# Mutating a nanobody against an Orf172 domain protein

The target is the bacteriophage T5 Orf172 DNA-binding domain-containing protein from Pyruvatibacter mobilis.

Target: MTSDATGLRPTDNPAAGYVYLVKNPAWPGMVKVGSAADYEQRCRKYQTGDPYRAYEVIGALPFSDRLAAESAVLHELRDHHVSGEWFQVSEGRALHVLQTAPWEVLNELSTPPSD

Starting nanobody, numbered sequentially along its chain: QVQLVESGGGLVQAGGSLRLSCAASGRTSSVYTMGWFRQAPGKEREIVGAIQLIDGRTYYADSVRGRVTISRDYAQNTVYLQMNSLKPEDTAVYYCAAVFLILFRLSSIEGQADYWGQGTQVTVSS

Structure prediction before any mutation:
């Protein structure tokens, strides 16, 4: 196991990672929520199930507890839920929720939400 | 709580070059994306390009592709817009903007910008 050379230790905290949002043009108006240590690697795995390889990450944020942050986002969007981690919601609305919902639960972001 | 100050604007002949700077201060650790925008008289503000501060990835609008480069200096919390082969239609006030999200598309960046600089004037004479 190796540490970050800067003294920052994301690998020392197994809960750390990103919450991210993806879309696929096949399902307009729909956003998928996910969490991972490496959201680009996770998005590449989504592509293996899509013959058009059209998933895109539209936004992400790092958190010290990615699962708690993801749960906050899922909860805030629950009235828009379709199936799995997919929500019928605009990109702008989903991005706003990503920026705001985990902050109230985790107090992780340094800047309060803007409106 | 983030302050952004642009500099480097001025009058330049067509075909010339300018480098704009955007110095960030305050709570800069929450800024994940920086955008450059411009607004010409009588026109809507438009994005020029952006940089993701985590990995240095850059994005450019089609109207400036091949003529501009965005770069950064971590030590000085500064982002640059190098503009070459300037045209009179590049005349505008140029703004930088800070975004508290990691974003991947220029269209998302304008709608998500939280803090803006006051702008710097670029005038390109024919």
């Amino acid at each position: 196991m190796t540490s970050d050379a800067t003294g920052l230790r994301p690998t020392d905290n197994p809960a750390a990672g990103y919450v991210y949002l993806v879309k696929n043009p096949a399902w307009p108006g729909m956003v998928k929520v996910g969490s991972a240590a490496d959201y680009e690697q996770r998005c590449r795995k989504y592509q293996t199930g899509d013959p058009y390889r059209a998933y895109e990450v539209i936004g992400a944020l790092p958190f010290s507890d990615r699962l708690a942050a993801e749960s906050a986002v899922l909860h805030e969007l629950r009235d828009h839920h379709v199936s799995g981690e997919w929500f019928q919601v605009s990109e702008g609305r989903a991005l706003h929720v990503l920026q705001t919902a985990p902050w109230e639960v985790l107090n992780e972001l340094s800047t309060p939400p803007s409106d | 709580q983030v302050q952004l100050v642009e500099s480097g604007g001025g009058l330049v002949q067509a075909g010339g070059s300018l480098r704009l700077s955007c110095a960030a201060s305050g709570r800069t650790s929450s800024v994940y994306t920086m955008g450059w925008f411009r607004q010409a008289p009588g026109k809507e503000r438009e994005i020029v390009g952006a940089i993701q501060l985590i990995d240095g990835r850059t994005y450019y609008a089609d109207s400036v592709r091949g003529r501009v480069t965005i770069s950064r200096d971590y030590a000085q919390n500064t982002v640059y817009l190098q503009m070459n082969s300037l045209k009179p239609e590049d005349t505008a006030v140029y703004y930088c903007a800070a975004v508290f999200l990691i974003l991947f598309r220029l269209s998302s960046i304008e709608g998500q910008a939280d803090y803006w600089g006051q702008g710097t004037q670029v005038t390109v004479s024919s």

Every structure and outcome here is a computed prediction, and none has been measured.

## Step 1

Binder Ser30 in CDR1 grazes target Ser110 and Thr111, while Tyr115 in CDR3 makes no lasting contact. What do S30T and Y115L do?

Prediction: The variant scores level with the starting design, which remains the reference. The pose shifts, but Thr30 only brushes target Asn107 and Leu115 stays unengaged.

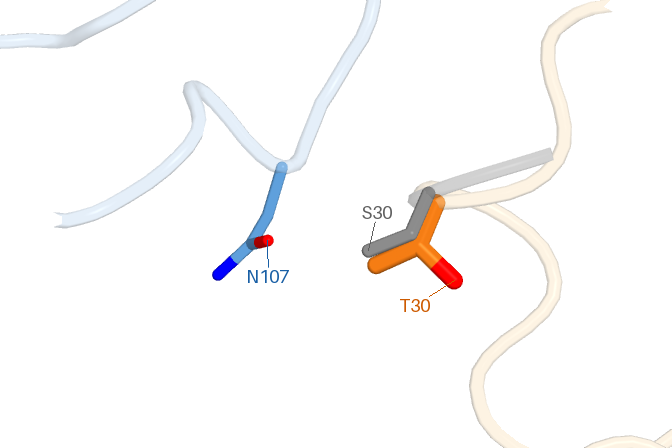
S30T near target Asn107, with the old side chain gray, the new one orange and the target blue. The close-ups each come from a single predicted structure, whose polar contacts are dashed; some don't hold up in repeat predictions, and the text doesn't count them.

## Step 2

In CDR3, Ile102 rests on target Tyr18 and Ala60, sharing a backbone hydrogen bond with the latter, and Asp114 hydrogen-bonds to target Gln99. How do I102D and D114M fare?

Prediction: They score far below the reference, with no reliable pose. Burying a charge and removing a hydrogen-bonding group could both be costly.

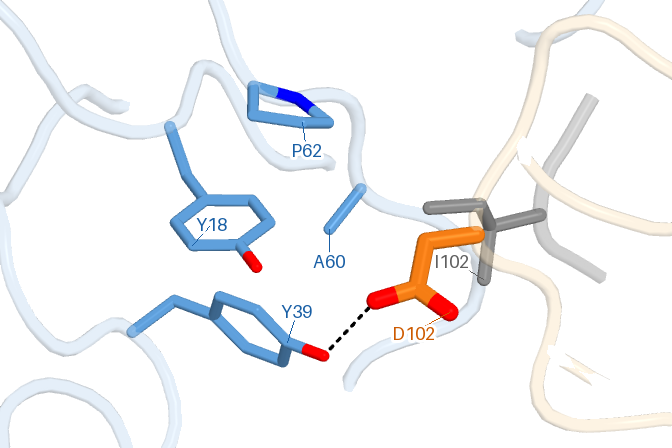
I102D with target Tyr18, Tyr39, Ala60 and Pro62.

## Step 3

In CDR3, Leu103 touches target Leu95, Phe104 covers target Tyr39 and Val57 through Gly59, and Arg105 forms salt bridges with target Glu56 and Glu91. What follows from L103I, F104V and R105K?

Prediction: This design scores below the reference. On the target, Ile103 merely grazes Ile58, Val104 keeps only Val57, and Lys105 bridges only to Glu56. Binder Asp114 also loses its hydrogen bond. Thinner packing probably contributes.

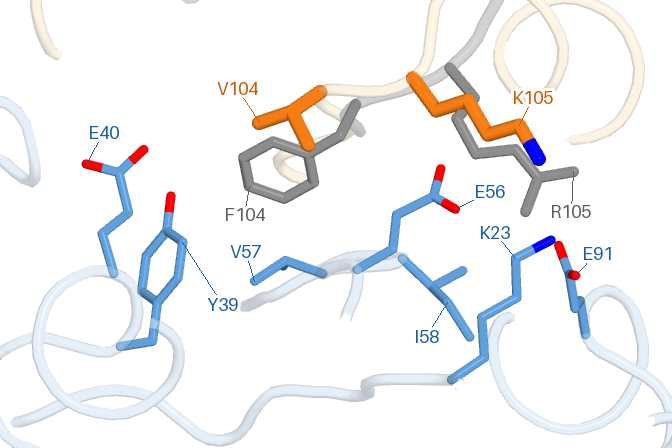
F104V and R105K with target Tyr39, Glu56, Val57 and Glu91.

## Step 4

Tyr32 in CDR1 lies against target Leu61 and Pro62, while Phe100 and Leu103 in CDR3 meet target Thr111 and Leu95, respectively. What about Y32F, F100L and L103Y?

Prediction: The trio scores far below the reference. The binder cannot be placed confidently, so no contacts single out a cause.

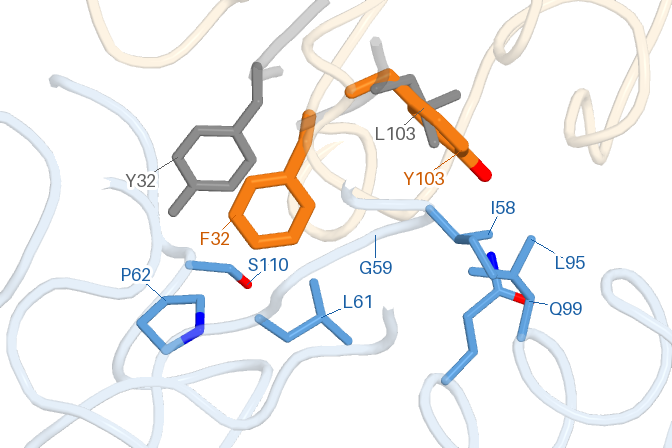
Y32F and L103Y with target Leu61, Pro62 and Leu95.

## Step 5

Leu101 in CDR3 nestles among target Leu61, Leu95, Leu98 and Gln99, sharing Leu61 with binder Tyr32. What do Y32W and L101F bring?

Prediction: Together they score far below the reference and leave the pose uncertain. The larger rings may crowd this surface.

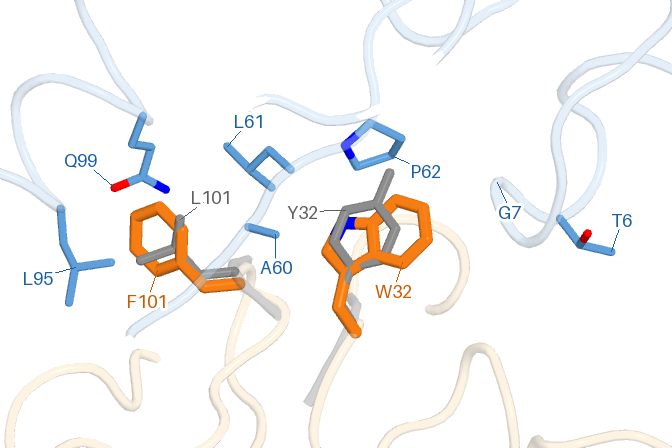
L101F and Y32W with target Leu61, Pro62, Leu95 and Gln99.

## Step 6

Ser108 in CDR3 skims target Glu91 and Leu95, and binder Asp114 hydrogen-bonds to target Gln99. How do S108F and D114N compare?

Prediction: The pair scores above the reference and is carried forward. In a shifted pose, Phe108 presses against target Ile58, Glu91 and Leu95, while Asn114 keeps the hydrogen bond. Added nonpolar contact is a plausible reason, though neither mutation is tested alone.

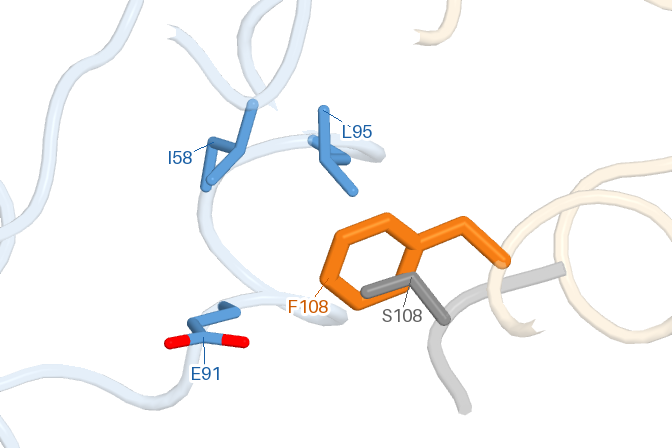
S108F with target Ile58, Glu91 and Leu95.

## Step 7

Ile54 in CDR2 brushes target Asp4 through Thr6 and Tyr18. Gln112 in CDR3 touches target Leu95 and hydrogen-bonds to the backbone of target Gly92. What happens with I54Y and Q112Y?

Prediction: The result scores far below the reference. The pose moves, Tyr54 hydrogen-bonds to target Tyr39, and Tyr112 keeps both partners while adding a backbone hydrogen bond to target Gln99. These contacts do not explain the drop.

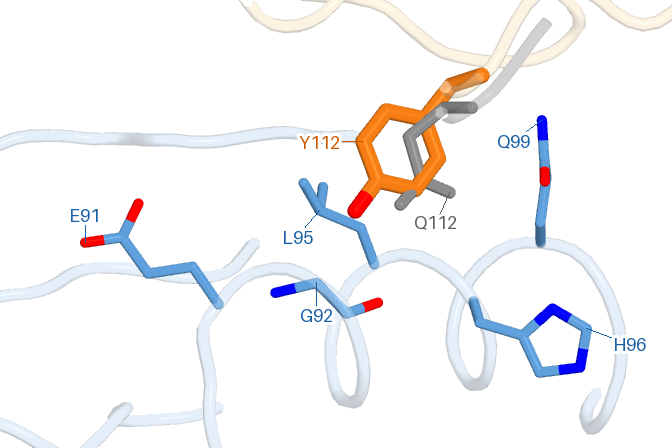
Q112Y with target Gly92, Leu95 and Gln99.

## Step 8

Asp55 in CDR2 has no stable partner, whereas binder Leu101 sits among three target leucines. Where do D55G and L101F land?

Prediction: They score far below the reference, without a dependable pose. The mutation shared with step 5, L101F, is the likelier cause.

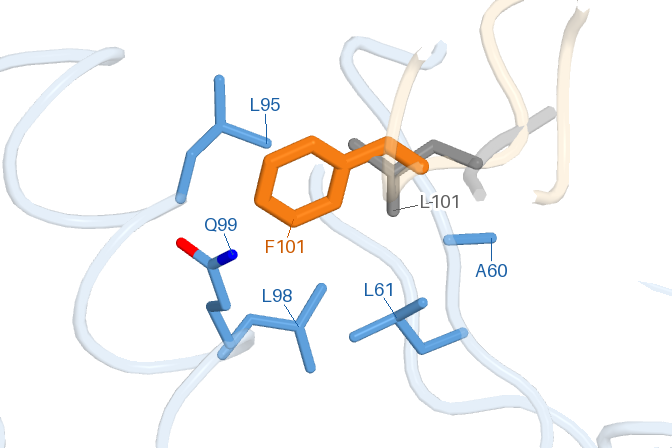
L101F with target Leu61, Leu95 and Leu98.

## Step 9

Binder Asp55 is unengaged, and binder Phe104 spans target Tyr39 and Val57 through Gly59. What is the effect of D55R and F104W?

Prediction: The variant scores about even with the reference and is set aside. The pose shifts, Arg55 finds no partner, and Trp104 trades target Ile58 for Ala60. Binder Arg57 loses its salt bridge to target Glu40. Position 104 seems to tolerate a larger aromatic ring.

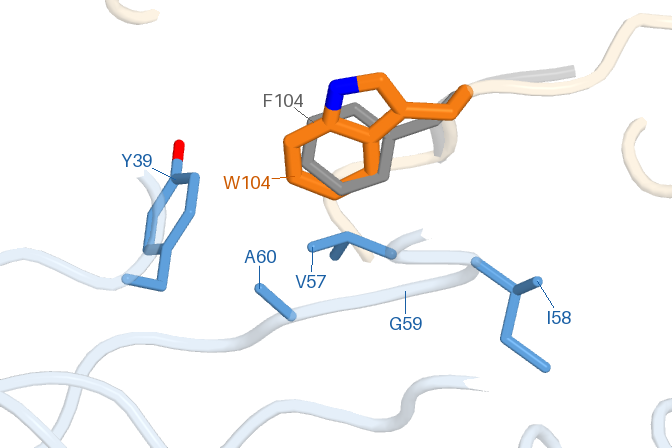
F104W with target Tyr39 and Val57 through Ala60.

## Step 10

Binder Tyr32 contacts target Leu61 and Pro62, Phe100 now meets target Gln99, and Phe108 covers target Ile58, Glu91 and Leu95. How do Y32S, F100L and F108L perform?

Prediction: This combination scores far below the reference. In an altered pose, Ser32 loses contact, Leu100 only grazes target Leu61 and Gln99, and Leu108 retains just target Leu95. Shrinking three aromatic side chains probably removes too much packing.

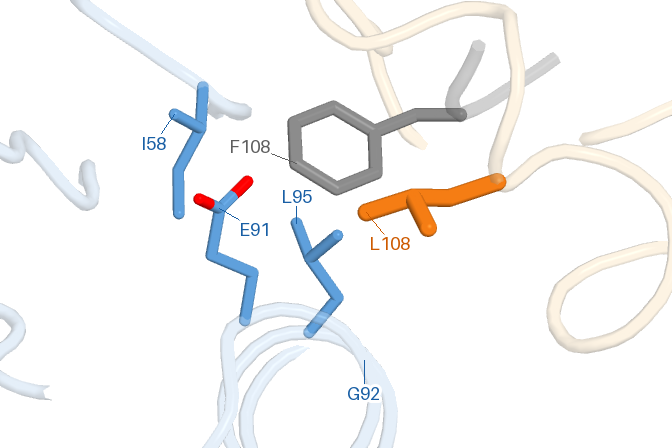
F108L with target Ile58, Glu91, Gly92 and Leu95.

## Step 11

Binder Ile54 lightly touches the target's N-terminal stretch, and binder Leu101 occupies the target's leucine cluster. What comes of I54S and L101W?

Prediction: The design scores far below the reference, and no trustworthy pose emerges. Tryptophan may be too bulky for the cluster, although I54S could contribute.

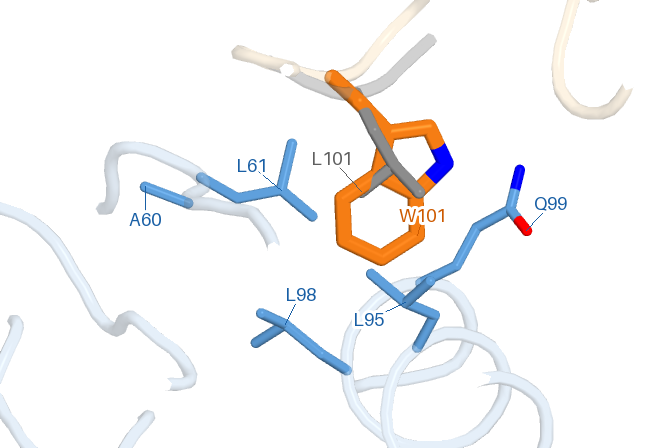
L101W with target Leu61, Leu95 and Leu98.

## Step 12

Binder Phe100 leans on target Gln99, which binder Leu101 touches along with the target leucines. What do F100T and L101E do?

Prediction: These mutations score far below the reference, leaving the placement unresolved. Glutamate would likely pay heavily for shedding water among leucines, and threonine offers less packing surface.

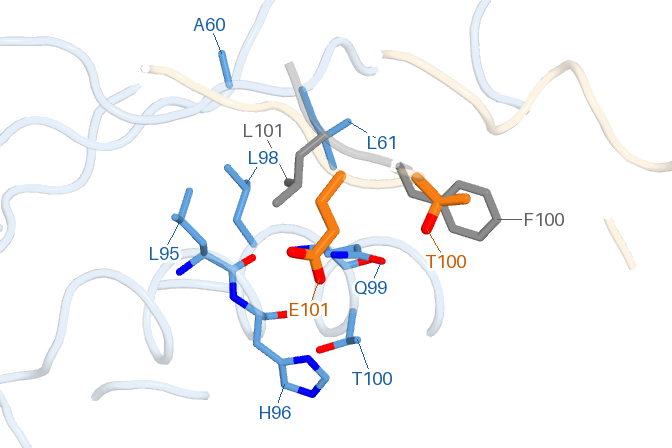
L101E and F100T, laid onto the earlier pose, with target Leu61, Leu95, Leu98 and Gln99.

## Step 13

Arg27 in CDR1 has no lasting contact, Arg57 in CDR2 pairs with target Glu40, and binder Phe108 meets target Ile58, Glu91 and Leu95. What about R27Y, R57L and F108L?

Prediction: The variant scores on a par with the reference, which stays. Tyr27 and Leu57 are unengaged, while Leu108 holds target Ile58 and Leu95. The salt bridge appears dispensable, and the drop in step 10 probably owes more to Y32S or F100L.

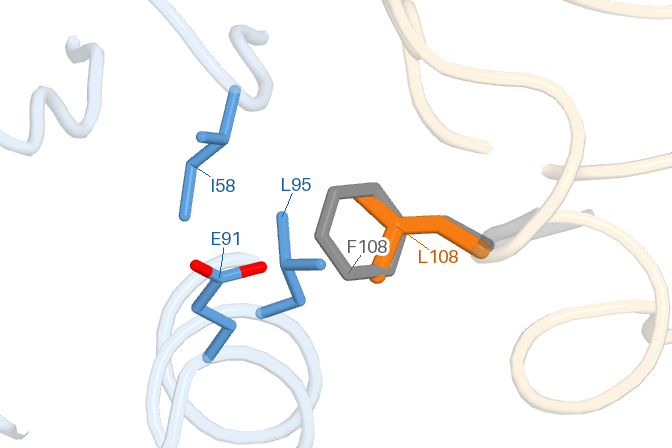
F108L with target Ile58, Glu91 and Leu95.

## Step 14

Binder Phe100 rests on target Gln99, and binder Gln112 engages target Gly92 and Leu95. How do F100R and Q112L fare?

Prediction: Scoring above the reference, this design replaces it. The pose shifts, Arg100 still touches target Gln99, and Leu112 lies along target Leu95, His96 and Gln99. That glutamine gains a hydrogen bond with the Leu112 backbone and loses the one with binder Asn114. Leucine may suit this helix face, while arginine's long chain may stand in for the ring.

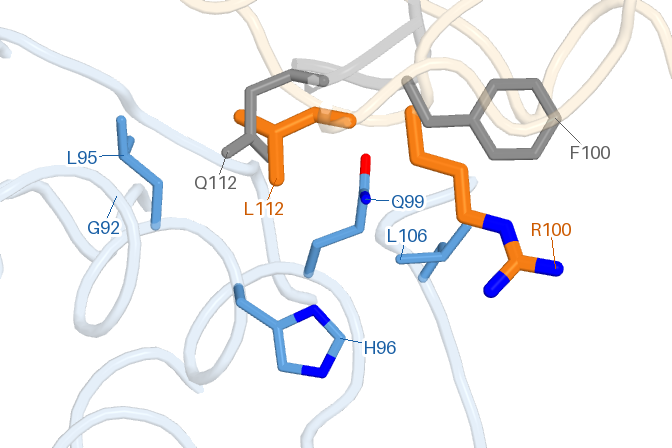
Q112L and F100R with target Leu95, His96 and Gln99.

## Step 15

Binder Arg105 bridges to target Glu56 and Glu91 but lies near the like-charged target Lys23. Asp55 in CDR2 and Ile109 in CDR3 lack stable contacts. What follows from D55G, R105G and I109V?

Prediction: The trio scores above the reference and is kept. None of the new residues engages the target steadily, and the binder loses Leu103's packing and Leu112's backbone hydrogen bond. No new contact explains the gain, though relieved repulsion or a more flexible loop might.

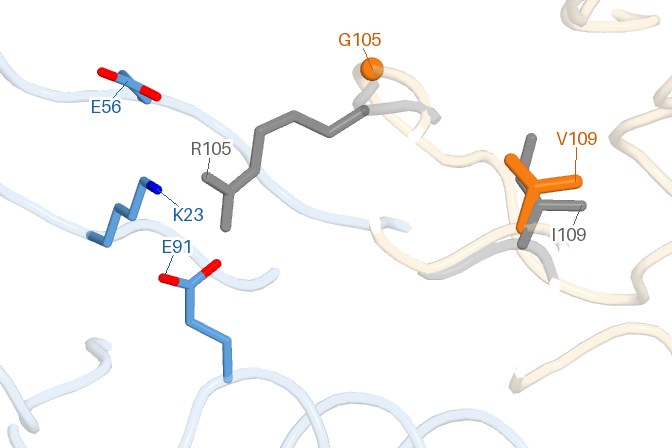
R105G and I109V with target Lys23, Glu56 and Glu91.

## Step 16

Binder Arg27 has no partner, and binder Leu101 contacts target Leu61, Leu95, Leu98 and Gln99. Where do R27Y and L101F land?

Prediction: They score far below the reference. Tyr27 grazes target Asn107, and Phe101 keeps the leucines but swaps target Gln99 for Gly59 and Ala60. Binder Arg100 loses target Leu61 and Gln99, and binder Phe104 loses target Gly59. Since R27Y seems tolerated in step 13, the likely cause is Phe101 displacing its neighbors.

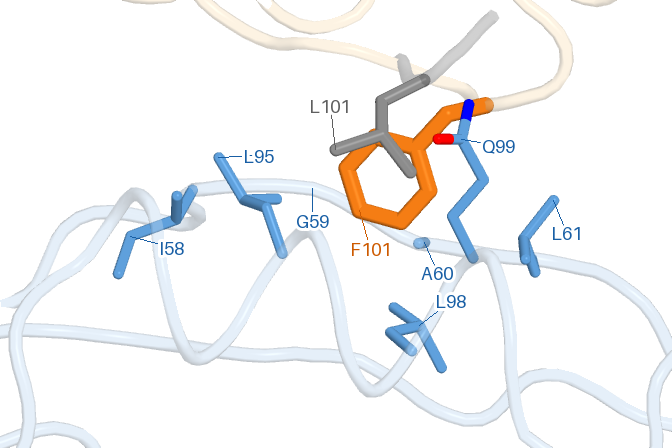
L101F with target Gly59, Ala60, Leu61, Leu95 and Leu98.

## What does this target want from a binder?

The best design comes from step 15 and scores far above the start, with a confidently predicted interface. It carries D55G, F100R, R105G, S108F, I109V, Q112L and D114N.

Final design: QVQLVESGGGLVQAGGSLRLSCAASGRTSSVYTMGWFRQAPGKEREIVGAIQLIGGRTYYADSVRGRVTISRDYAQNTVYLQMNSLKPEDTAVYYCAAVRLILFGLSFVEGLANYWGQGTQVTVSS

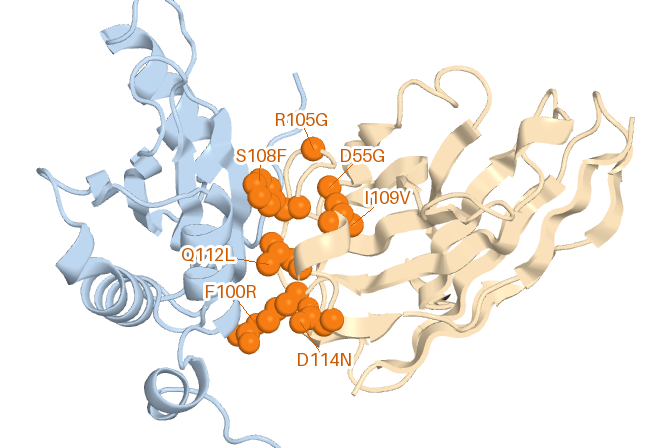
The final complex, with the target pale blue, the binder pale orange and mutated side chains as orange spheres.

The predictions favor a largely nonpolar CDR3 covering the target's Val57 to Pro62 strand and Glu91 to Gln99 helix. Binder Leu101 sits between them, and every variant replacing it scores far below its reference. Along the strand, the favored binder residues are Ile102 with its backbone hydrogen bond, an aromatic at 104, and Tyr32 from CDR1. Along the helix, they are phenylalanine or perhaps leucine at 108, leucine at 112, and a large residue at 100, where arginine ends up against target Leu61, Gln99 and Trp103 and hydrogen-bonds to the Gln99 backbone.

Salt bridges from binder positions 57 and 105 appear optional. Mutations come in groups, so individual roles are inferred, but the predictions favor avoiding aromatic rings at 101, negative charge at 101 or 102, and smaller side chains at 32, 100 and 104.